User: What is the target here?

Expert: It is a Desmospora protein of the PTS HPr component family, possibly just one domain of it.

User: Here is its sequence: MRVERTLYVERIWSIQEMAVFVSMARELDNPITLEYRSGTANGKGLLGIVSLMMKVTTGETIRLVVSGSGASDAMAALLKQLPLGIVADPKNQNCVSHTL

This is the starting nanobody, the binder: EVQLVESGGGLVQPGGSLRLSCAASGRTFSDLDLGWFRQAPGKGRELVASITYDGSGTYYPDSVEGRFTISRDNAKRMVYLQMNSLRAEDTAVYYCAAEDFGYGRIAILYWGQGTQVTVSS

Modelled complex:
């Protein structure tokens, strides 16, 4: 099972915000990947996420990919906890963290 | 805990080269993702190179790609940054950073104390 979401980047994450995301991803058993253009990063590795995100500019999109059993529930959990300034594509999103 | 010690900084002319070194201790080196960050006065800390724990991936921002090369030597527990074609805007304190990818549930970067690189005529 594989679930994808396009995330719109309104603001670049700080390293601390990336660490929170990575820590949440590490609590899930699912494989988690971020994609930007031709690059990918393991969602459970902080330096990889920092490396990918440094190439992203405001107004661009990245793709969040969750695989394995329970991927839909894991995606929903991650989307609820997204740092401010990252918004899931409205066409395909379930829930975004900034609504709280 | 990981301890990181940088060395190799200094004063260099534009167009010159430097090689930074970082010695790591405290945890199994082959489990660490490693990177180099820099911080110019009054600026935030920015990544300039990273290398995965298994050496399979390296990453650079556009500002240094083609000029900087990160490498690791697991036997010596060292990570290196080769900096070529240096420019004035590369002037900064350079920090070695490490993450134990497979160790804990909380994602933390460990930092060295930094080494100064100054590119000036």
């Amino acid at each position: 099972m594989r679930v994808e979401r396009t995330l719109y980047v309104e603001r670049i994450w700080s390293i601390q915000e990336m660490a929170v995301f990575v820590s949440m991803a590490r609590e899930l058993d699912n494989p988690i990947t971020l994609e930007y253009r031709s690059g990918t990063a393991n969602g459970k590795g902080l330096l990889g996420i920092v490396s990918l995100m440094m190439k992203v500019t405001t107004g661009e999109t990245i793709r969040l990919v969750v695989s394995g059993s329970g991927a839909s529930d894991a995606m929903a959990a991650l989307l609820k906890q997204l740092p401010l300034g990252i918004v899931a594509d409205p066409k395909n999103q379930n829930c975004v963290s900034h609504t709280l | 805990e990981v301890q990181l010690v940088e060395s190799g900084g200094g004063l260099v002319q534009p167009g010159g080269s430097l090689r930074l070194s970082c010695a790591a201790s405290g945890r199994t080196f082959s489990d660490l993702d490693l990177g180099w960050f820099r911080q110019a006065p009054g600026k935030g800390r920015e990544l300039v190179a990273s290398i995965t724990y298994d050496g399979s991936g390296t990453y650079y921002p556009d500002s240094v790609e083609g000029r900087f090369t990160i490498s690791r030597d697991n036997a010596k527990r060292m990570v290196y940054l080769q900096m070529n074609s240096l420019r004035a805007e590369d002037t900064a304190v350079y920090y070695c950073a490490a993450e134990d990818f497979g160790y804990g549930r909380i994602a933390i970067l460990y930092w060295g104390q930094g080494t100064q690189v100054t590119v000036s005529s």

Where do they meet?

Expert: The site spans target helix residues from I15 to R26 and from L46 to K55, plus strand residue N42 and loop residues K44 and G45. Numbering runs sequentially along each chain, not by an antibody scheme. All structures and binding effects here are computed predictions, not laboratory measurements. Each variant edits the best binder so far, the template, and is compared with it.

User: Binder E99 salt-bridges target R26, rests against G45, L46 and L47, and hydrogen-bonds the backbone of the last two. Binder I106 grazes target S23 and R26. Assume E99K and I106V are introduced. Is binding predicted to drop?

Expert: Yes, steeply, with no reliable pose. Lysine probably repels the target's arginine and cannot accept those hydrogen bonds.

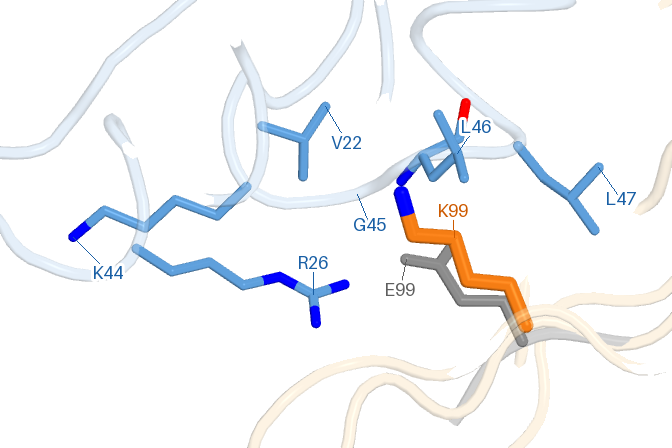
E99K is overlaid on the template's pose near target R26 and L46, with the old side chain gray, the new orange and target residues blue. Here and below, any dashes link polar atoms that lie close in one sampled model; the discussion ignores those that don't recur across predictions.

User: At the same positions, do E99I and I106Y strengthen binding?

Expert: No, predicted binding is far weaker and the placement uncertain. Isoleucine cannot replace glutamate's polar bonds, though the tyrosine may also contribute.

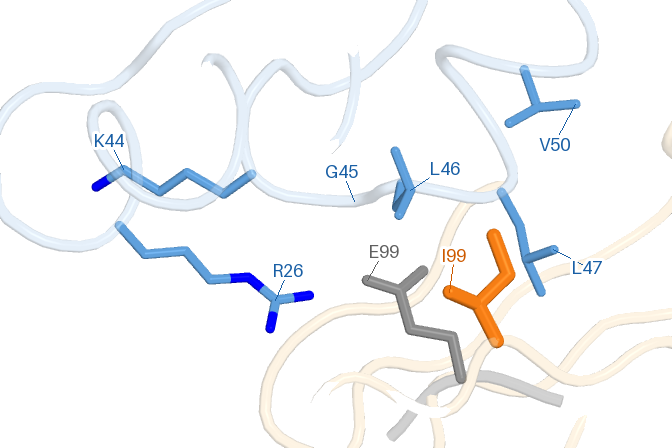
E99I is shown with target R26, L46 and L47.

User: Binder D33 leans on target L47, which binder G35 and A97 only brush. D33G, G35F and A97P: keep or toss?

Expert: Toss; predicted binding worsens greatly, and no dependable complex emerges. Lost packing, added bulk or proline's backbone constraint could each be responsible.

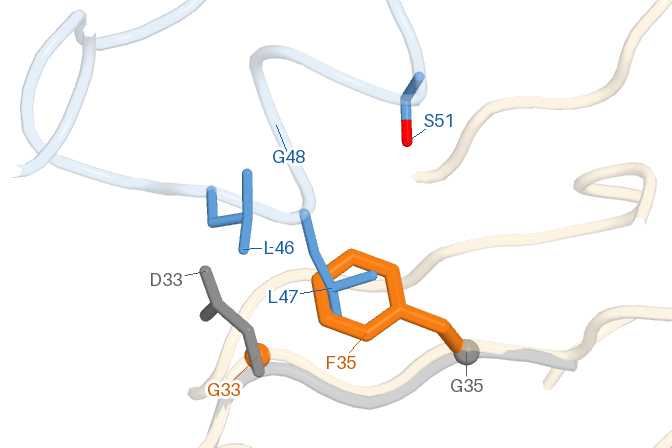
G35F and D33G are overlaid on the template's pose near target L47.

User: Binder A107 nestles against target A19, V22 and L46, its backbone hydrogen-bonding S23. Does A107T, with I106W at the lightly contacting position beside it, enhance binding?

Expert: No, it sharply reduces predicted binding, leaving the pose unresolved. Branched threonine may crowd alanine's niche, or tryptophan may disturb the loop.

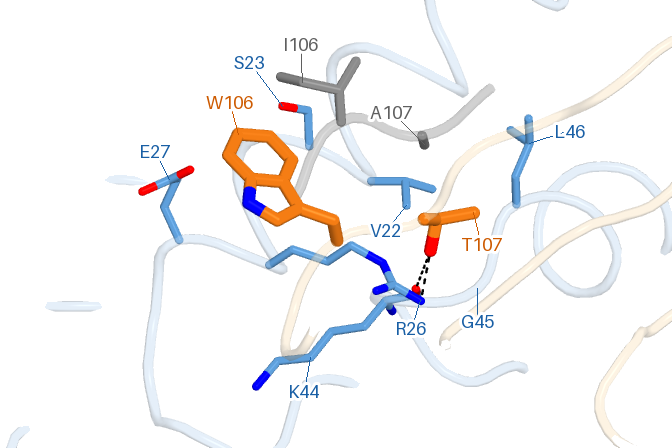
A107T and I106W appear with target V22, S23 and R26.

User: Binder G102 has no lasting contact, and I106 skims target S23 and R26. Up, down or flat for G102L with I106V?

Expert: Up, in the prediction, so this becomes the template. L102 still lacks a lasting contact, V106 skims the same pair, and binder Y60 loses its backbone hydrogen bond to target K55. These contacts don't explain the gain.

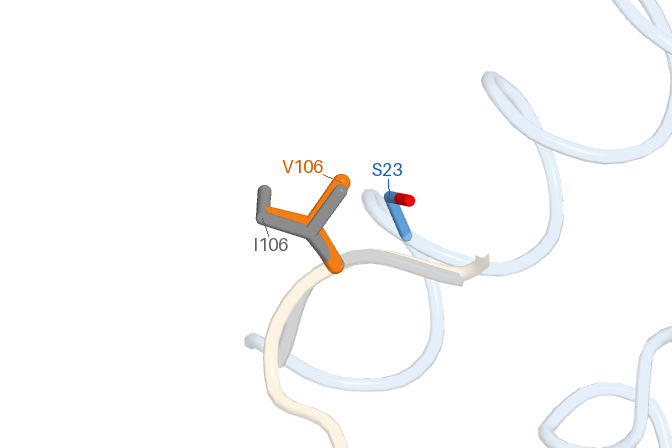
I106V is shown beside target S23.

User: Binder L34 brushes target L47, while binder G57 has no regular partner. What happens with L34M and G57N?

Expert: Predicted binding falls a long way, with no trustworthy pose. Such sparse contacts offer no explanation.

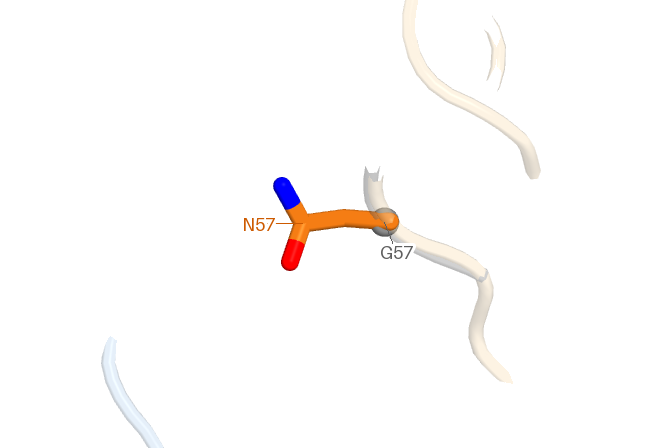
G57N is overlaid on the template's pose, with no target residue close enough to draw.

User: Binder G104's backbone hydrogen-bonds target R26. Assume G104D is introduced, with L34V by target L47 and A107Y in alanine's niche. Is binding predicted to drop?

Expert: Yes, heavily, and the binder's position is unclear. Tyrosine is probably too large there, and the loop may need glycine's flexibility.

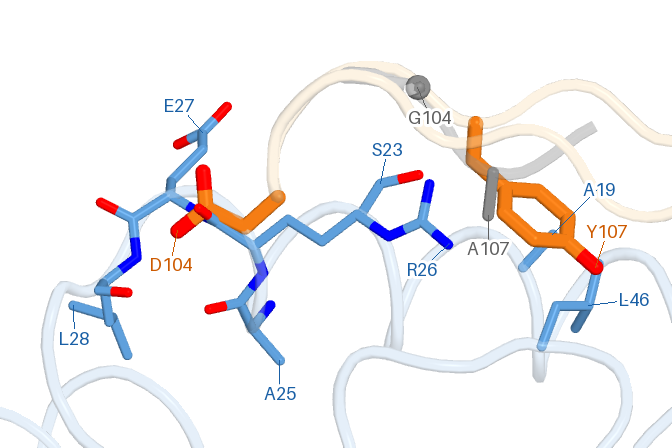
A107Y and G104D are overlaid on the template's pose near target S23 and R26.

User: Binder F101 lies against target N42, K44 and G45, and binder L109 against target I15, L46 and L47. Do F101S and L109H, plus G104I at that bonded glycine, strengthen binding?

Expert: No, modelled binding is much weaker, and the pose moves. S101 just reaches target N42, I104 meets target P31, and H109 hydrogen-bonds target R26. Binder Y59 gains packing while binder F37 and L47 lose some. Trading two hydrophobic side chains for polar ones plausibly unseats the loop.

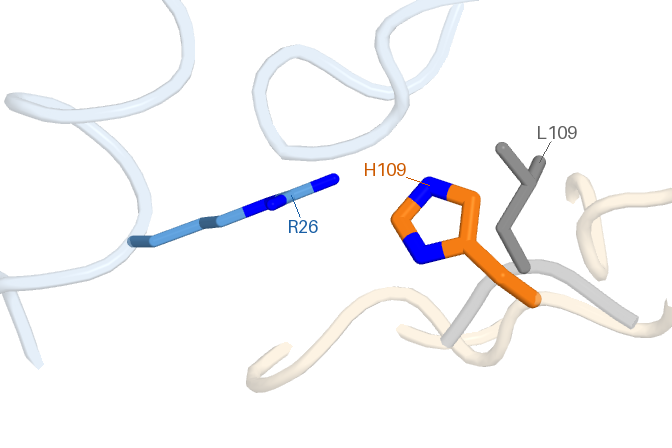
L109H appears with target R26, the old binder overlaid on the new pose.

User: Binder E99 pairs with target R26, and binder I108 grazes target L46. E99N with I108W: keep or toss?

Expert: Toss; expected binding is far worse, without a settled pose. Asparagine can hydrogen-bond but lacks charge, a likely cost alongside tryptophan's bulk.

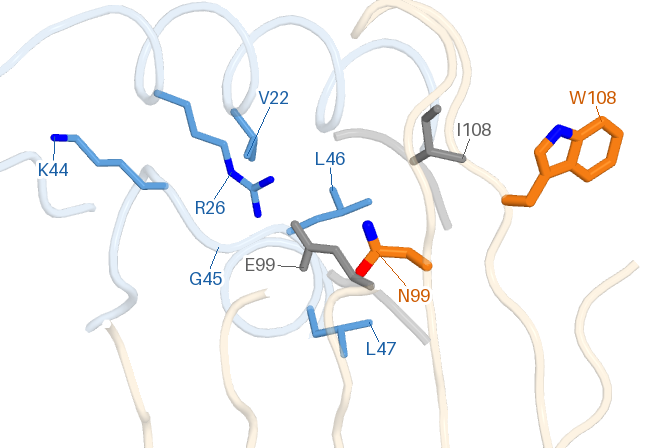
E99N and I108W appear with target R26 and L46.

User: Binder L34 brushes target L47, Y59 rests on target S51, and A107 adjoins target V22. Does the L34R, Y59S, A107S variant enhance binding?

Expert: No, predicted binding is greatly reduced, and new contacts are uncertain. Arginine may disrupt the fold, or serine may suit alanine's largely nonpolar niche poorly.

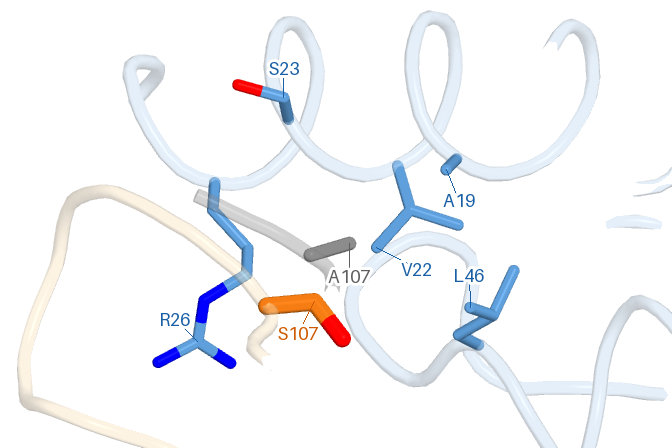
A107S is shown with target A19, V22 and L46.

User: Binder D31 and G57 lack stable contacts, while E99 holds target R26. Up, down or flat for D31S, G57N and E99D?

Expert: Up, as modelled, and all three enter the template. D99 keeps the salt bridge, and its packing and backbone bond with target L46, but gives up target G45 and L47. S31 and N57 gain no stable contacts. The shorter acid may fit better, though no edit is isolated.

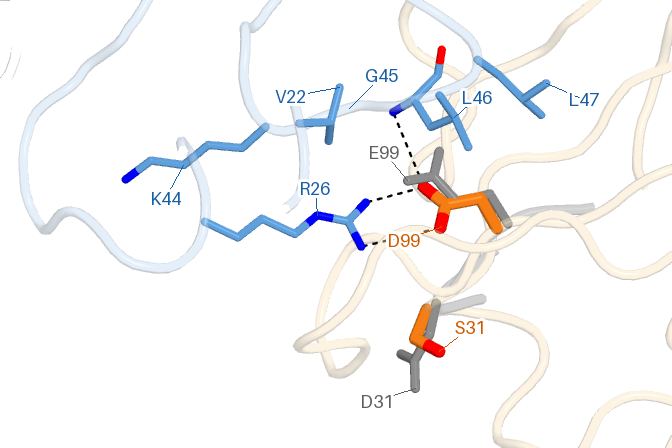
E99D and D31S appear with target R26 and L46.

User: Binder L34 grazes target L47, and binder L109 presses on target I15, L46 and L47. What happens with L34S and L109W?

Expert: Binding is predicted to plunge, with no clear pose. Tryptophan may overfill that patch, or serine may loosen the binder's core.

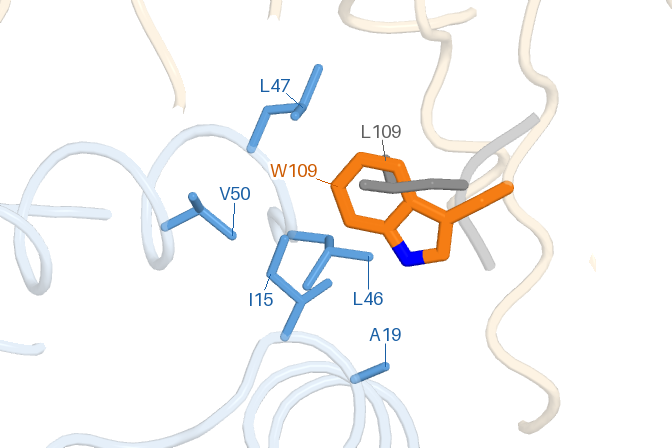
L109W is overlaid on the template's pose near target I15, L46 and L47.

User: Binder Y59 contacts target S51, D99 bridges to target R26, and R105 skims target S23 and R26. Given Y59F, D99E and R105N, is binding predicted to drop?

Expert: Yes, severely, with no reliable placement. Glutamate works in earlier templates, so the other edits or the combination seem likelier causes.

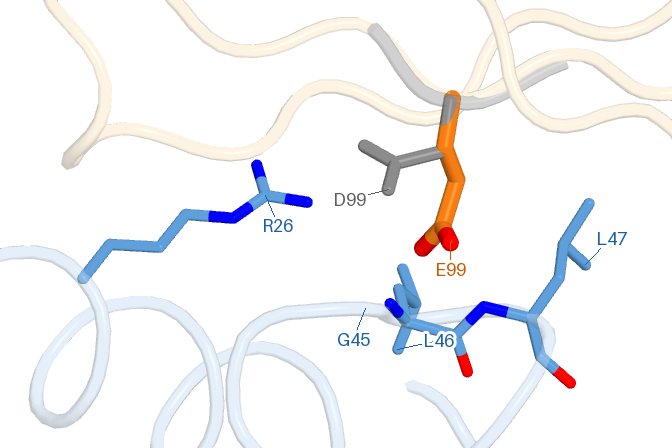
D99E is overlaid on the template's pose near target R26 and L46.

User: Do D99Y, R105Q and A107W strengthen binding? They alter the salt bridge, that glancing contact and the alanine against target V22.

Expert: No, computed binding weakens drastically, and the pose is undetermined. Losing the acid and crowding the niche probably both hurt.

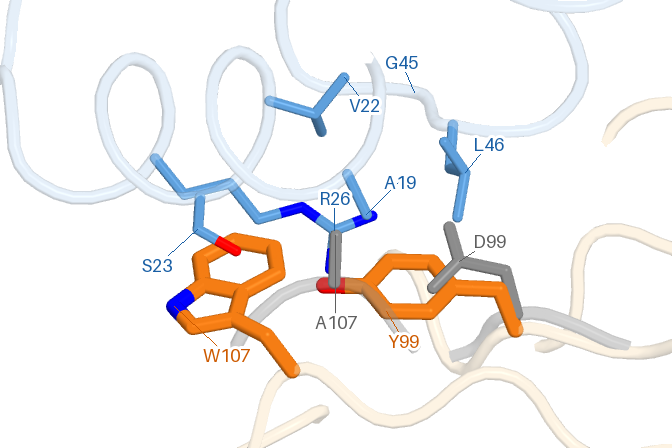
A107W and D99Y are overlaid on the template's pose near target V22 and R26.

User: Binder D33 touches target L47, and binder A107 target A19, V22 and L46. D33E with A107F: keep or toss?

Expert: Toss; predicted binding is much worse, with no convincing complex. Phenylalanine is nonpolar but likely too big, and the longer acid may matter too.

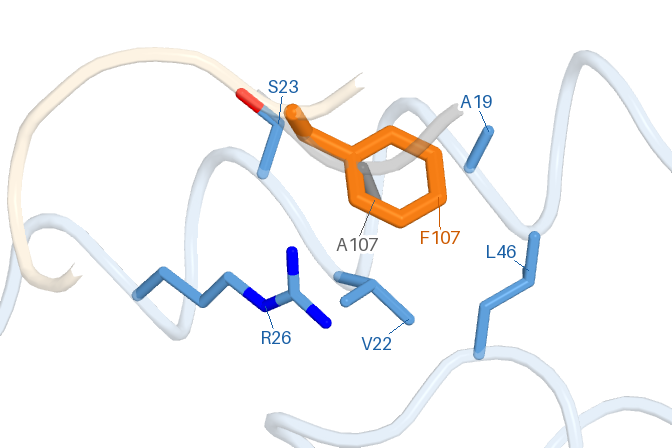
A107F is shown with target A19, V22 and L46.

User: Binder Y59 lies on target S51, and binder R105 brushes target S23 and R26. Does Y59S with R105L enhance binding?

Expert: Yes, it enhances predicted binding and becomes the template. S59 hydrogen-bonds target S51, while L105 brushes the same pair as before. A small hydroxyl may suit that serine, though removing arginine's charge near target R26 could also help. The earlier loss involving Y59S likely reflects its companion edits.

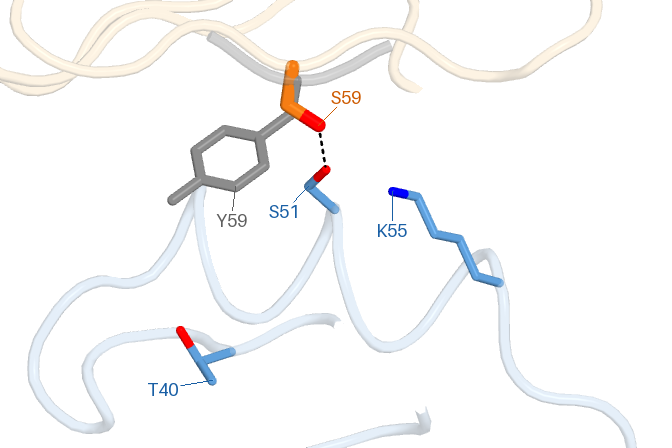
Y59S appears with target T40, S51 and K55.

User: Binder D99 bonds to target R26 and L46, and binder L109 covers target L46 and L47. Up, down or flat for D99S with L109M?

Expert: Far down, by prediction, with the pose in doubt. Methionine stays hydrophobic, so the missing charge is the stronger suspect.

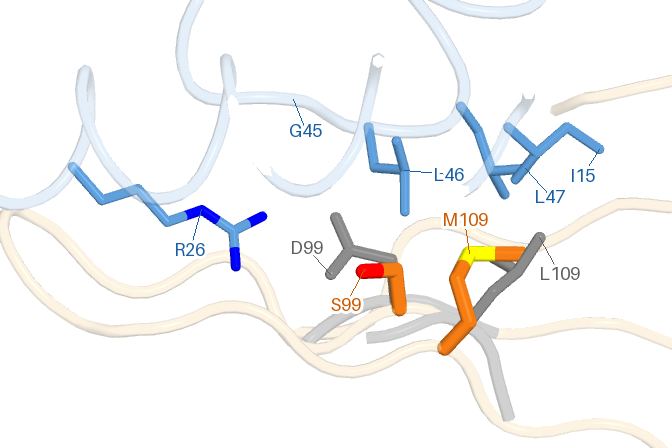
L109M and D99S are overlaid on the template's pose near target R26, L46 and L47.

User: Binder S50 lightly contacts target L47 and S51, and binder L109 sits on the target's leucine pair. What happens with S50D and L109Y?

Expert: Expected binding drops sharply, and no firm pose results. Charge beside a leucine and a bulkier ring could both be unfavorable.

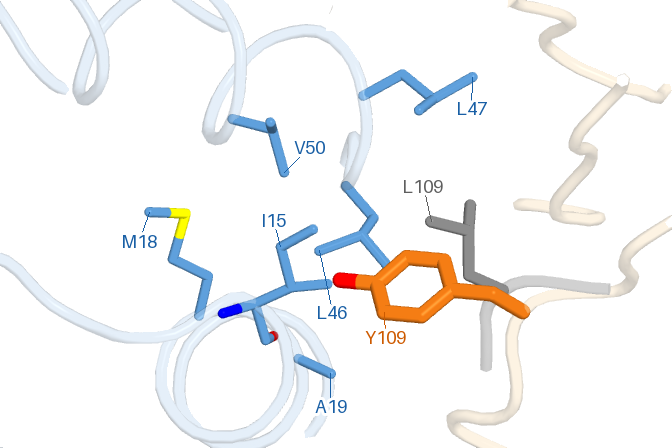
L109Y is overlaid on the template's pose near target I15, L46 and L47.

User: Binder D99 pairs with target R26, and binder V106 grazes target S23 and R26. Assume D99Y and V106H are introduced. Is binding predicted to drop?

Expert: Yes, greatly, and the binder repositions. Y99 lies against target I15, A19 and L46, H106 has no lasting contact, and binder D33 takes over the salt bridge. Binder F37 loses target I15, while binder L47 trades target V50 and M54 for target L47 and S51. The acid at 99 apparently helps set the orientation.

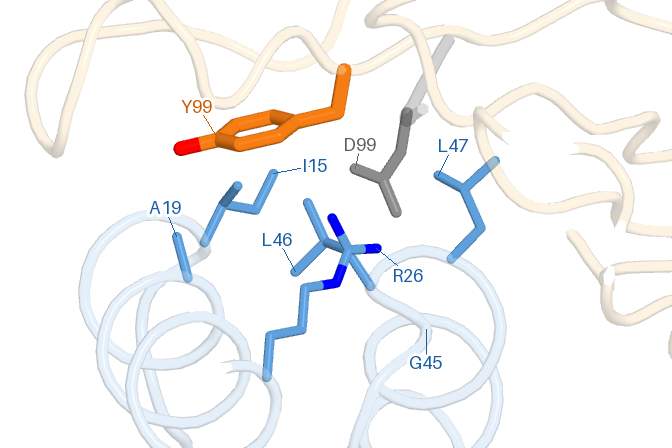
D99Y is shown with target I15, A19, R26 and L46.

User: Which design is best overall?

Expert: The template carrying D31S, G57N, Y59S, E99D, G102L, R105L and I106V, predicted to bind far better than the start, with a confidently modelled interface: EVQLVESGGGLVQPGGSLRLSCAASGRTFSSLDLGWFRQAPGKGRELVASITYDGSNTSYPDSVEGRFTISRDNAKRMVYLQMNSLRAEDTAVYYCAADDFLYGLVAILYWGQGTQVTVSS

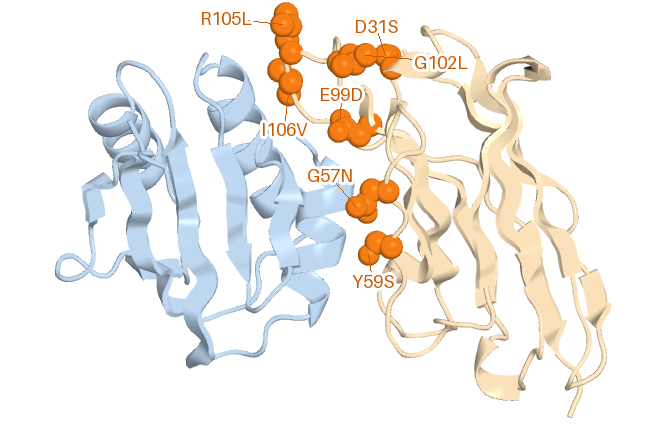
The final complex shows the target in pale blue, the binder in pale orange and the edited side chains as orange spheres.

User: What does this target want from a binder?

Expert: The predictions favor an acid at binder position 99, aspartate in the best design, linking target R26 and the L46 backbone. Elsewhere in the CDR3 loop they favor tiny A107 against target A19, V22 and L46, aliphatic L109 on target L46 and L47, aromatic F101 over target K44 and G45, and G104 bonding through its backbone to target R26.

Outside that loop, the binder's hydrophobic framework residues F37 and L47 cover target I15, L47, V50 and M54. Binder D33 rests on target L47, and small, polar S59 bonds to target S51.

The predictions disfavor losing the acid at 99, enlarging A107, or replacing binder L109 or L34. Every variant combines edits, so each of these preferences remains an inference.